Engineer: The target is alpha-galactosidase from Escherichia coli, and the binder is an antibody Fv with heavy (HC) and light (LC) chains, each numbered sequentially.

Target sequence: MMSAPKITFIGAGSTIFVKNILGDVFHREALKTAHIALMDIDPTRLEESHIVVRKLMDSAGASGKITCHTQQKEALQDADFVVVAFSDWRL

Starting design: VH: EVQLVESGGGLVQPGGSLRLSCAASGFSIDRYFIHWVRQAPGKGLEWVAGIGPSGDSTYYADSVKGRFTISADTSKNTAYLQMNSLRAEDTAVYYCARPDVEEGTGFAYWGQGTLVTVSS VL: DIQMTQSPSSLSASVGDRVTITCRASQFIVGSTLAWYQQKPGKAPKLLIYGASKLVSGVPSRFSGSGSGTDFTLTISSLQPEDFATYYCQQNLYSSYTFGQGTKVEIK

Co-folded model of the target and the binder:
């Protein structure tokens, strides 16, 4: 069995974007153990996204850990997949 | 039942150091952001520092940056605030606080606070 | 940093009065980041309102929040003896965790 993948979101303060991507990810049973790493330079947006992601994972039965980072290097360490949010000017 | 209990406050001279503890029960501190908020006597609330889940990110108010360090020990389910180079204006009641999933980023849970007095 | 300014700084009111407290942000904020707290002397703050207008479970319905952009309001429709306290607004946006300076509601 493969180890749980690490999925890193750069620009995770784009909460709606992160929620939508993870909603699709957790349709796959094999991805429900994934480690979700959230990175954003703005800790206030990071905290909001963490709350939304934790609620989503609980409702989807996803058991992976969530980590939060204000430094890109730590967020990317050992990442299997990287998702980058573009500009948030549409928010 | 979610509880936060602060300890470690006391009287210290300017330039001194003190470490505050925030002992958590009813939840694991590696699953939530934990914050420190202080209140000088007769004054309003001031956010001081925060630490993300799993202890991977820390952030500080400009007024304490470089002097205070927030940390967590998940094996003891306790967050800490190491305060160095203390000044008179750091005199305050220090609260630890945590949001809840249902109430968003608002601080739903607070401890009862611990008093820090910085005086000659 | 975003500054939060409350008005008034204090007020005197009688039981049964309608009380309105305002909070103004120094720049446009998203209402989802705005919260209101009640604090009684010697006690920790208590969260009343989150998301500008959403009432925390167990908080009496006489409390309500409204507003958007830079102007937000906490209203107590019929003041009760247990409501004499200091009220704070708070926002969390743009790396800024900021409280208003507080509004003290006293017995007339």
């Amino acid at each position: 069995m493969m180890s749980a993948p690490k999925i890193t979101f750069i620009g995770a303060g784009s909460t709606i974007f992160v929620k939508n991507i993870l909603g699709d990810v957790f349709h796959r049973e094999a991805l429900k153990t994934a480690h979700i790493a959230l990175m954003d330079i703005d800790p206030t947006r990071l905290e909001e996204s963490h709350i939304v992601v934790r609620k989503l994972m609980d409702s989807a039965g996803a058991s992976g850990k969530i980590t939060c980072h204000t430094q890109q290097k730590e967020a990317l360490q050992d990442a299997d997949f990287v998702v980058v949010a573009f500009s948030d000017w549409r928010l | 039942e979610v509880q936060l209990v602060e300890s470690g406050g006391g009287l210290v001279q300017p330039g001194g150091s003190l470490r505050l503890s925030c002992a958590a029960s009813g939840f694991s501190i590696d699953r939530y952001f934990i914050h420190w908020v202080r209140q000088a006597p007769g004054k309003g609330l001031e956010w001081v520092a925060g630490i993300g889940p799993s202890g991977d990110s820390t952030y500080y108010a400009d007024s304490v940056k470089g002097r205070f360090t927030i940390s967590a020990d998940t094996s003891k389910n306790t967050a800490y605030l190491q305060m160095n180079s203390l000044r008179a204006e750091d005199t305050a009641v220090y609260y630890c606080a945590r949001p809840d999933v249902e109430e968003g980023t608002g601080f739903a849970y607070w401890g009862q606070g611990t008093l820090v007095t910085v005086s000659s | 940093d975003i500054q939060m300014t409350q008005s008034p700084s204090s007020l005197s009111a009688s039981v049964g009065d309608r009380v309105t407290i305002t909070c103004r942000a120094s720049q446009f904020i998203v209402g989802s980041t705005l919260a209101w707290y009640q604090q009684k002397p010697g006690k920790a703050p208590k969260l009343l309102i989150y998301g500008a207008s959403k009432l925390v479970s167990g908080v009496p319905s006489r409390f309500s929040g409204s507003g958007s952009g830079t102007d937000f309001t906490l209203t107590i429709s019929s003041l009760q003896p247990e409501d004499f306290a200091t009220y704070y607004c708070q926002q969390n946006l743009y790396s800024s965790y900021t409280f208003g300076q507080g509004t003290k509601v006293e017995i007339k």

Analyst: All structures and binding effects here are computed, not measured.

Engineer: What does HC tyrosine 32 to phenylalanine do?

Analyst: It is disfavored by the calculation. Tyr32, in CDR-H1, only grazes target His50, yet without its hydroxyl the candidate has no reliable pose. So faint a contact doesn't explain that.

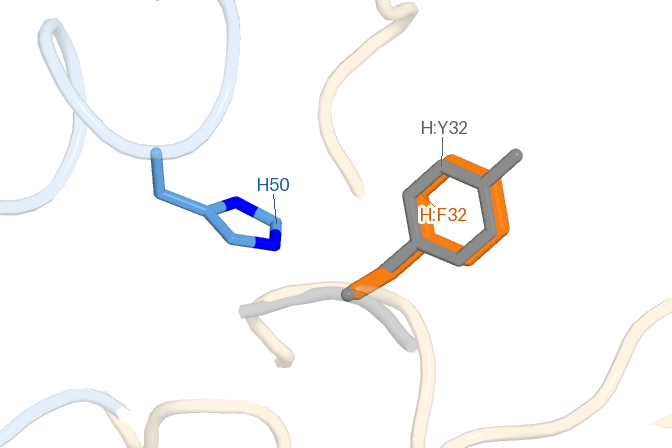
HC tyrosine 32 to phenylalanine, overlaid on the incumbent's pose, with the old side chain gray, the new one orange and target His50 blue. Each close-up shows one of several predicted models, with close polar atoms joined by dashes; a bond that most other predictions lack is treated as absent in the text.

Engineer: And next door, HC phenylalanine 33 to tryptophan?

Analyst: The calculation strongly disfavors it. Phe33 rests against target Glu47, His50 and Cys68, while tryptophan yields no dependable placement. The larger ring may not fit.

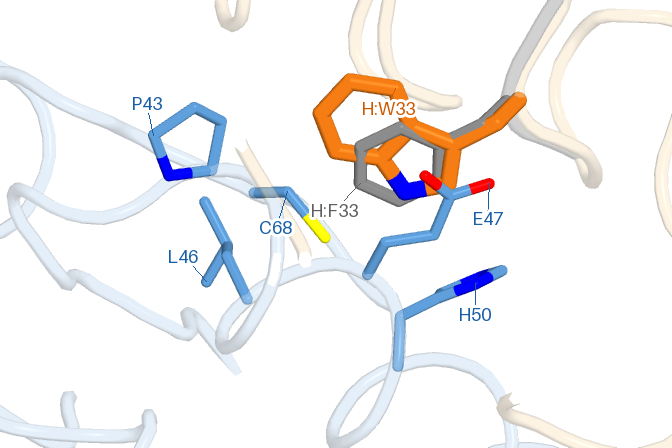
HC phenylalanine 33 to tryptophan, overlaid on the incumbent's pose near target Glu47, His50 and Cys68.

Engineer: How about LC asparagine 92 to glutamate?

Analyst: Strongly disfavored. Asn92, in CDR-L3, lies against target Thr44 and makes a backbone hydrogen bond to Arg45. The candidate's pose is uncertain; perhaps a negative charge suits this acid-rich stretch of the target poorly.

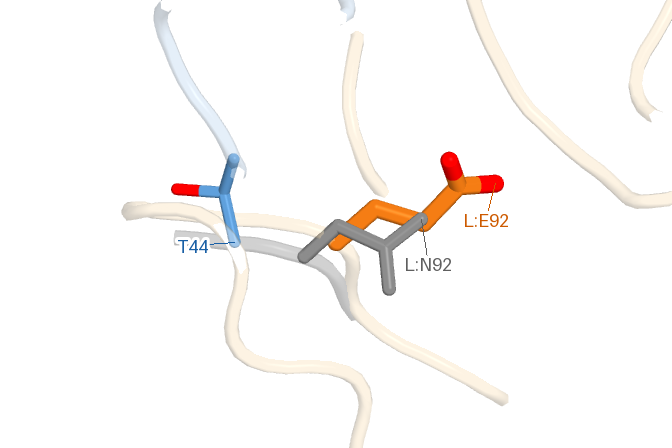
LC asparagine 92 to glutamate, overlaid on the incumbent's pose beside target Thr44.

Engineer: Take HC phenylalanine 33 to leucine together with LC threonine 33 to methionine.

Analyst: The pair is heavily disfavored, with no trustworthy pose. It removes the HC aromatic ring and enlarges an LC residue that only brushed target Arg45 and Glu48. Either replacement could be responsible.

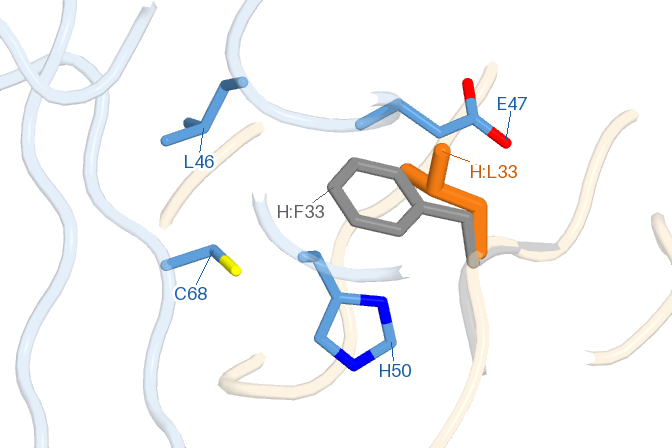
HC phenylalanine 33 to leucine, overlaid on the incumbent's pose near target Glu47, His50 and Cys68.

Engineer: What about LC serine 96 to aspartate?

Analyst: This is strongly disfavored. Ser96 just skims target Thr44, and the candidate cannot be placed reliably. Repulsion from the target's Asp42 or Glu47 is conceivable, but no contact shows it.

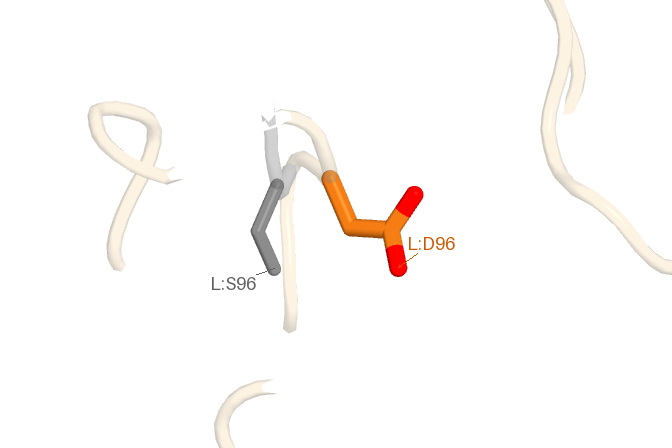
LC serine 96 to aspartate, overlaid on the incumbent's pose, with no target residue close enough to draw.

Engineer: In CDR-H2, HC serine 54 to glycine?

Analyst: The calculation favors it, so it becomes the incumbent. Ser54 grazed target Ile66 and Thr67; glycine grazes only Thr67. HC Asp56 gains contact with target Glu74, while HC Pro99 leaves target Ile51 and LC Tyr94 loses its backbone bond to target Asp42. Glycine may let the loop settle more comfortably.

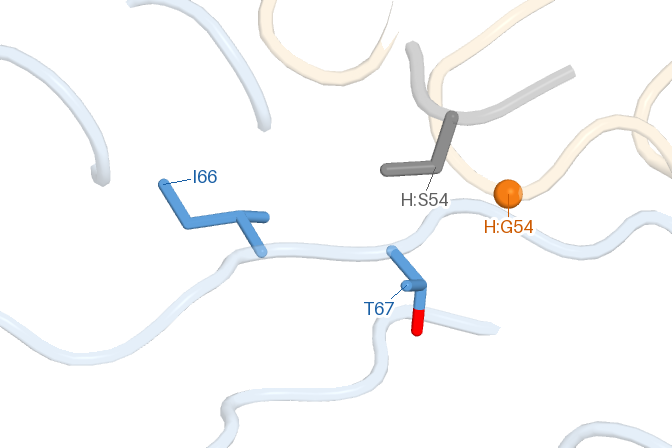
HC serine 54 to glycine, beside target Ile66 and Thr67.

Engineer: In CDR-L1, LC valine 30 to arginine?

Analyst: It is favored and carried forward. Valine made no lasting contact, whereas arginine reaches target Glu48 to form a salt bridge. That apparently outweighs the like charge of target Arg45 nearby and a lost backbone bond between HC Val101 and target Lys55.

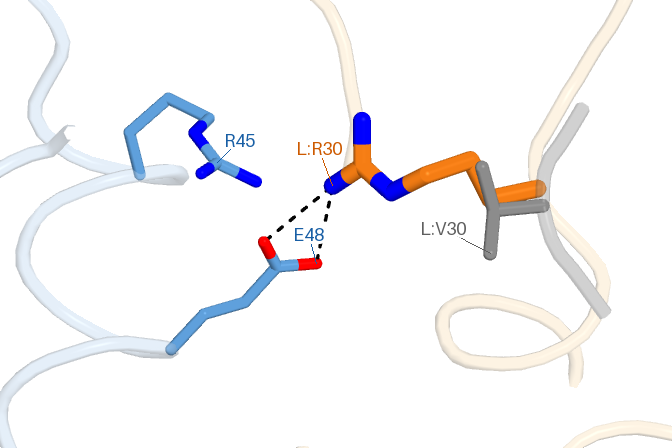
LC valine 30 to arginine, with target Arg45 and Glu48.

Engineer: How does HC aspartate 56 to glutamine fare?

Analyst: The calculation disfavors it. Glutamine preserves the hydrogen bond to target His69 and the contact with Glu74, but loses touch with Gln71 and some of the bonding to Thr70. The shorter aspartate may fit this target loop better.

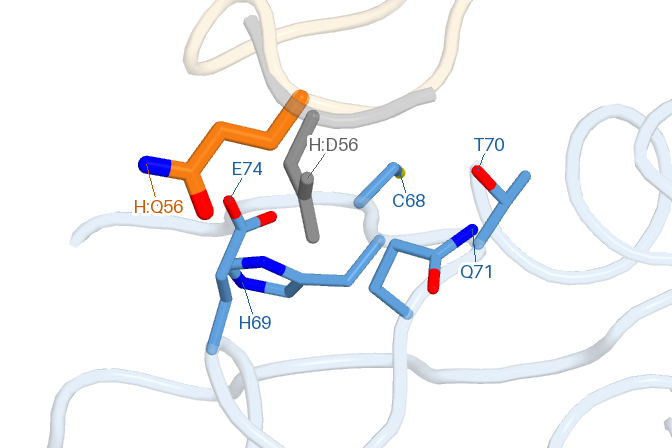
HC aspartate 56 to glutamine, near target His69, Thr70, Gln71 and Glu74.

Engineer: And HC phenylalanine 33 to serine?

Analyst: That is strongly disfavored, with no credible pose. Serine is too small to span target Glu47, His50 and Cys68. Since tryptophan also fares badly, the site seems to need phenylalanine's particular size and shape.

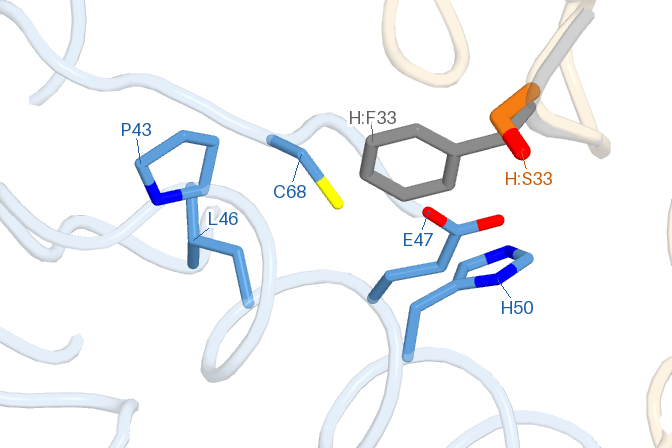
HC phenylalanine 33 to serine, overlaid on the incumbent's pose near target Glu47, His50 and Cys68.

Engineer: What happens with HC proline 53 to serine?

Analyst: It is disfavored. Proline nestles against target His50 and Cys68. Serine keeps the main-chain bond to Cys68 and adds a hydrogen bond to the target's Ile66 backbone, but gives up that packing, and HC Arg31 loses its backbone bond to target His50. The new polar contact seems a poor trade.

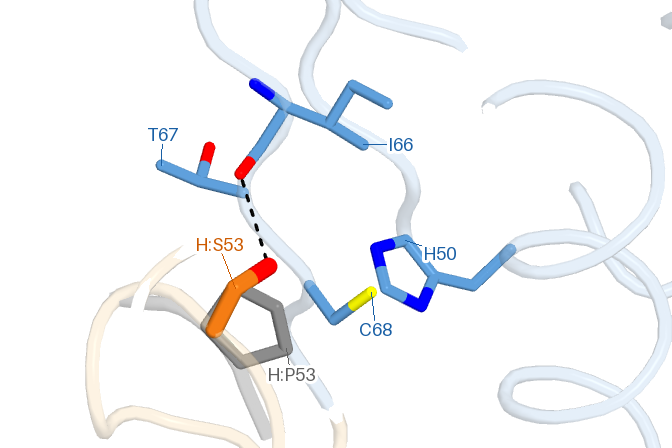
HC proline 53 to serine, near target His50, Ile66 and Cys68.

Engineer: Consider LC leucine 93 to tyrosine with LC tyrosine 97 to arginine.

Analyst: The calculation favors the pair, and both join the incumbent. LC position 93 only brushes target Thr44 either way, while at 97 a hydrogen bond to target Glu47 becomes a salt bridge. That charge pairing is a plausible cause, though neither replacement is tested alone.

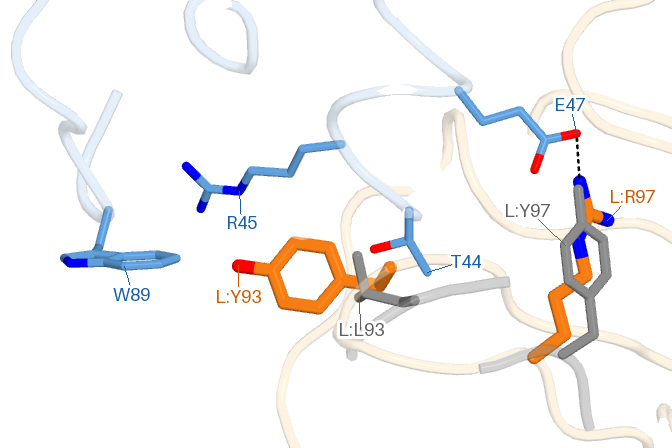
LC leucine 93 to tyrosine and tyrosine 97 to arginine, near target Thr44, Arg45 and Glu47.

Engineer: What about HC glycine 52 to tyrosine?

Analyst: It is strongly disfavored. Glycine has no persistent contact, while tyrosine lies against target His50, Thr67 and Cys68 and hydrogen-bonds to His50 and the Ile66 backbone. But HC Pro53 loses its packing and main-chain bond. The ring seems to displace a more useful neighbor.

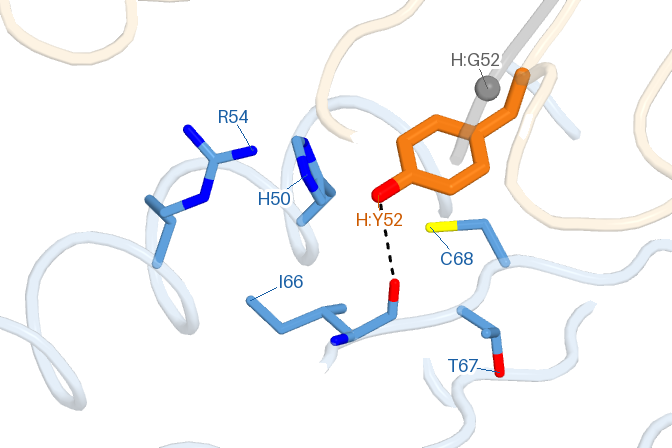
HC glycine 52 to tyrosine, near target His50, Ile66, Thr67 and Cys68.

Engineer: And HC aspartate 56 to serine?

Analyst: The calculation heavily disfavors it. Serine removes a like-charge encounter with target Glu74 and hydrogen-bonds to Cys68, His69 and Glu74, but loses the packing against His69 and Glu74 and the main-chain pairing with Thr70. Glutamine retains more of those and suffers less, suggesting that fit matters more than charge here.

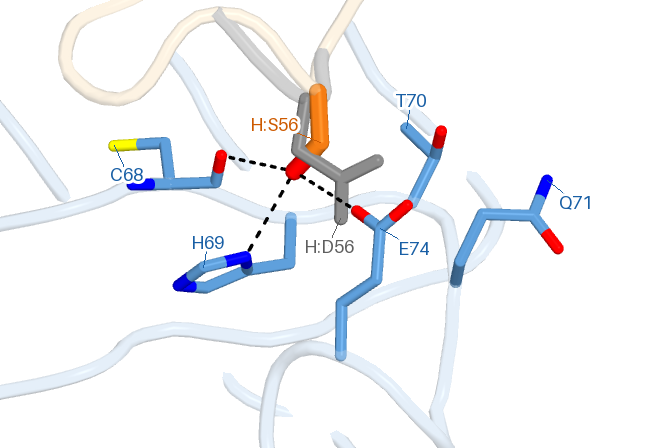
HC aspartate 56 to serine, near target Cys68, His69, Thr70 and Glu74.

Engineer: What does reverting HC glycine 54 to serine do?

Analyst: It is disfavored. Serine presses against target Thr67, which glycine only skims, so closer contact is no help here. This agrees with the loop preferring glycine's small size or backbone freedom.

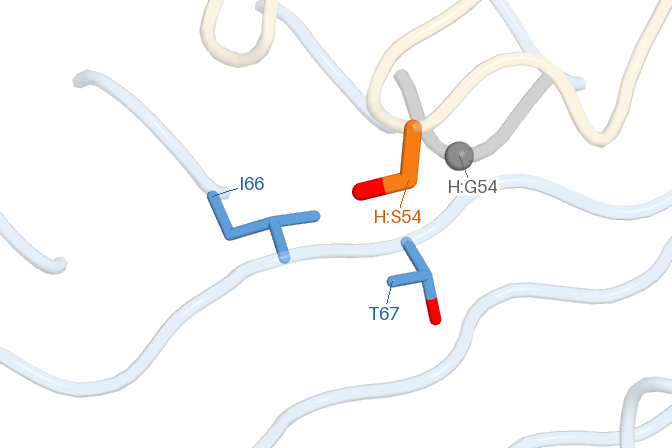
HC glycine 54 to serine, beside target Ile66 and Thr67.

Engineer: Suppose HC arginine 31 to aspartate accompanies HC glycine 52 to tyrosine.

Analyst: The pair is disfavored, though less severely than Tyr52 alone. Tyrosine again takes over HC Pro53's contacts with target His50 and Cys68. Aspartate removes the like charge beside target Arg54 and adds a backbone hydrogen bond to it, which may soften the loss.

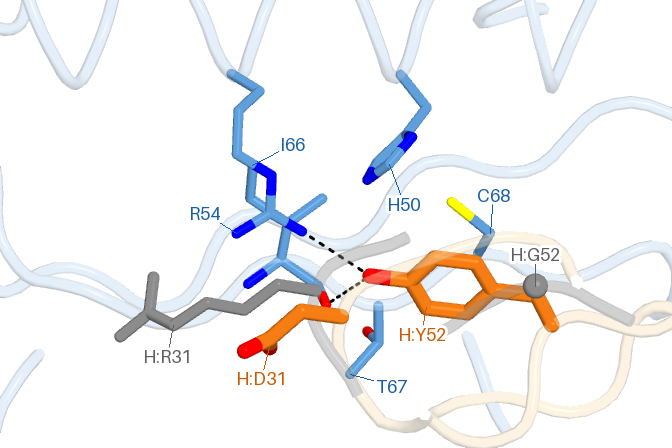
HC arginine 31 to aspartate and glycine 52 to tyrosine, near target His50, Arg54 and Cys68.

Engineer: How about HC proline 53 to glycine?

Analyst: Strongly disfavored by the calculation. The main-chain bond to target Cys68 survives, but the packing against His50 and Cys68 vanishes. HC Asp56 and Ser57 also lose bonds to the target backbone at Thr70 and Cys68, respectively. Proline probably both fills space and braces the loop.

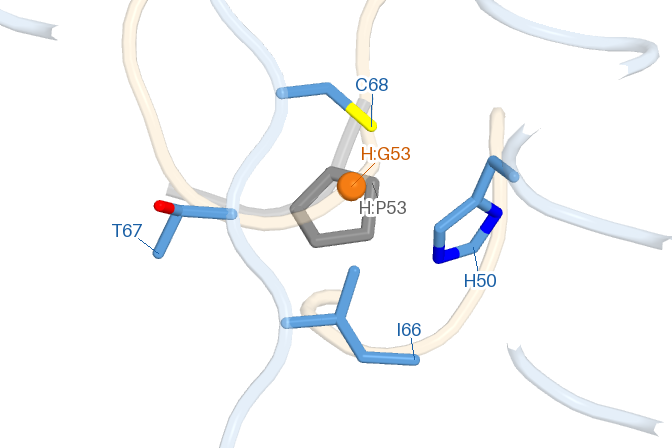
HC proline 53 to glycine, near target His50 and Cys68.

Engineer: In CDR-H3, HC glutamate 103 to tyrosine?

Analyst: The calculation favors it, and it enters the incumbent. Neither residue touches the target consistently, and HC Val101 loses contact with target Lys55, so the contacts leave the gain unexplained.

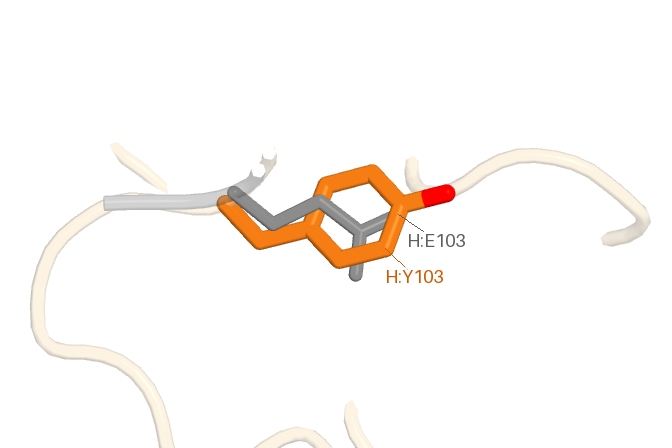
HC glutamate 103 to tyrosine, with no target residue close enough to draw.

Engineer: On this incumbent, what does HC glycine 52 to tyrosine do?

Analyst: Again it is strongly disfavored. Tyrosine makes the same contacts as when tried alone earlier, while HC Pro53 loses its hold on target His50 and its main-chain bond to Cys68. HC Arg31 also loses a salt bridge to target Asp58. Crowding remains the likely cause.

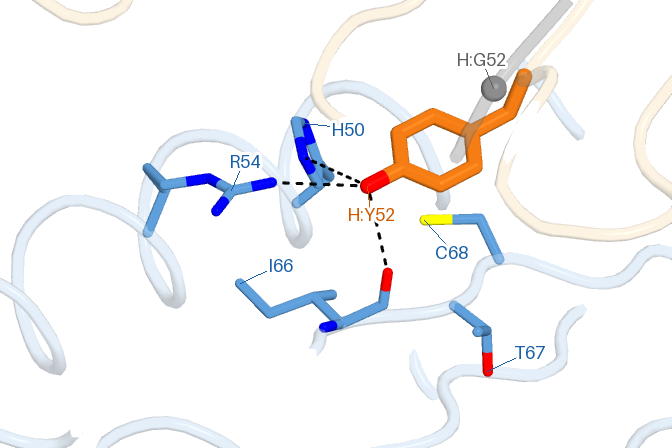
HC glycine 52 to tyrosine, near target His50, Arg54, Thr67 and Cys68.

Engineer: Which design comes out best overall?

Analyst: The one carrying HC Gly54 and Tyr103 with LC Arg30, Tyr93 and Arg97. It is strongly favored over the start, and its predicted interface is confident.

Final design: VH: EVQLVESGGGLVQPGGSLRLSCAASGFSIDRYFIHWVRQAPGKGLEWVAGIGPGGDSTYYADSVKGRFTISADTSKNTAYLQMNSLRAEDTAVYYCARPDVEYGTGFAYWGQGTLVTVSS VL: DIQMTQSPSSLSASVGDRVTITCRASQFIRGSTLAWYQQKPGKAPKLLIYGASKLVSGVPSRFSGSGSGTDFTLTISSLQPEDFATYYCQQNYYSSRTFGQGTKVEIK

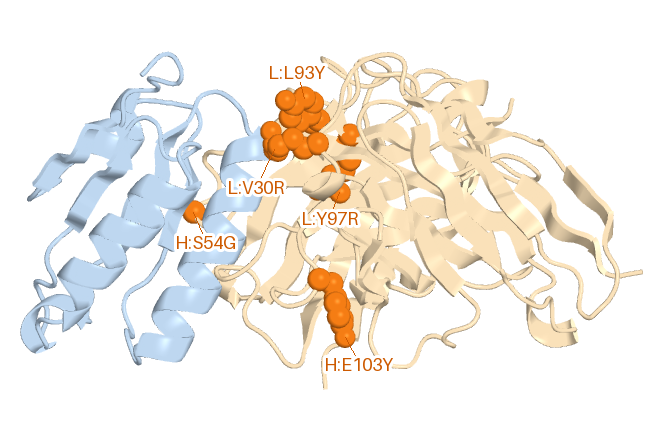
The whole final complex, with the target pale blue, the binder pale orange and side chains that differ from the start as orange spheres.

Engineer: What does this target want from a binder?

Analyst: The predictions favor positive charge facing the target's Glu47 and Glu48, supplied by LC Arg97, adopted as part of a pair, and LC Arg30. Against target His50 and Cys68, they favor a medium aromatic ring at HC 33 and proline at HC 53, flanked by glycines at 52 and 54. HC 56 does best as aspartate, fitted against target His69, Thr70 and Glu74. HC 32 and 103 prefer tyrosine, for unclear reasons.

The modelled interface also uses HC His35 and Tyr59 at target Glu47, HC Ser57 at target Cys68, LC Ser95 at target Asp42, and salt bridges from HC Arg31 and Glu102 to target Asp58 and Lys55, though none is varied alone.

The predictions argue against acids at LC 92 or 96, resizing HC Phe33, and bulk at HC 52, where new contacts come at the expense of HC Pro53.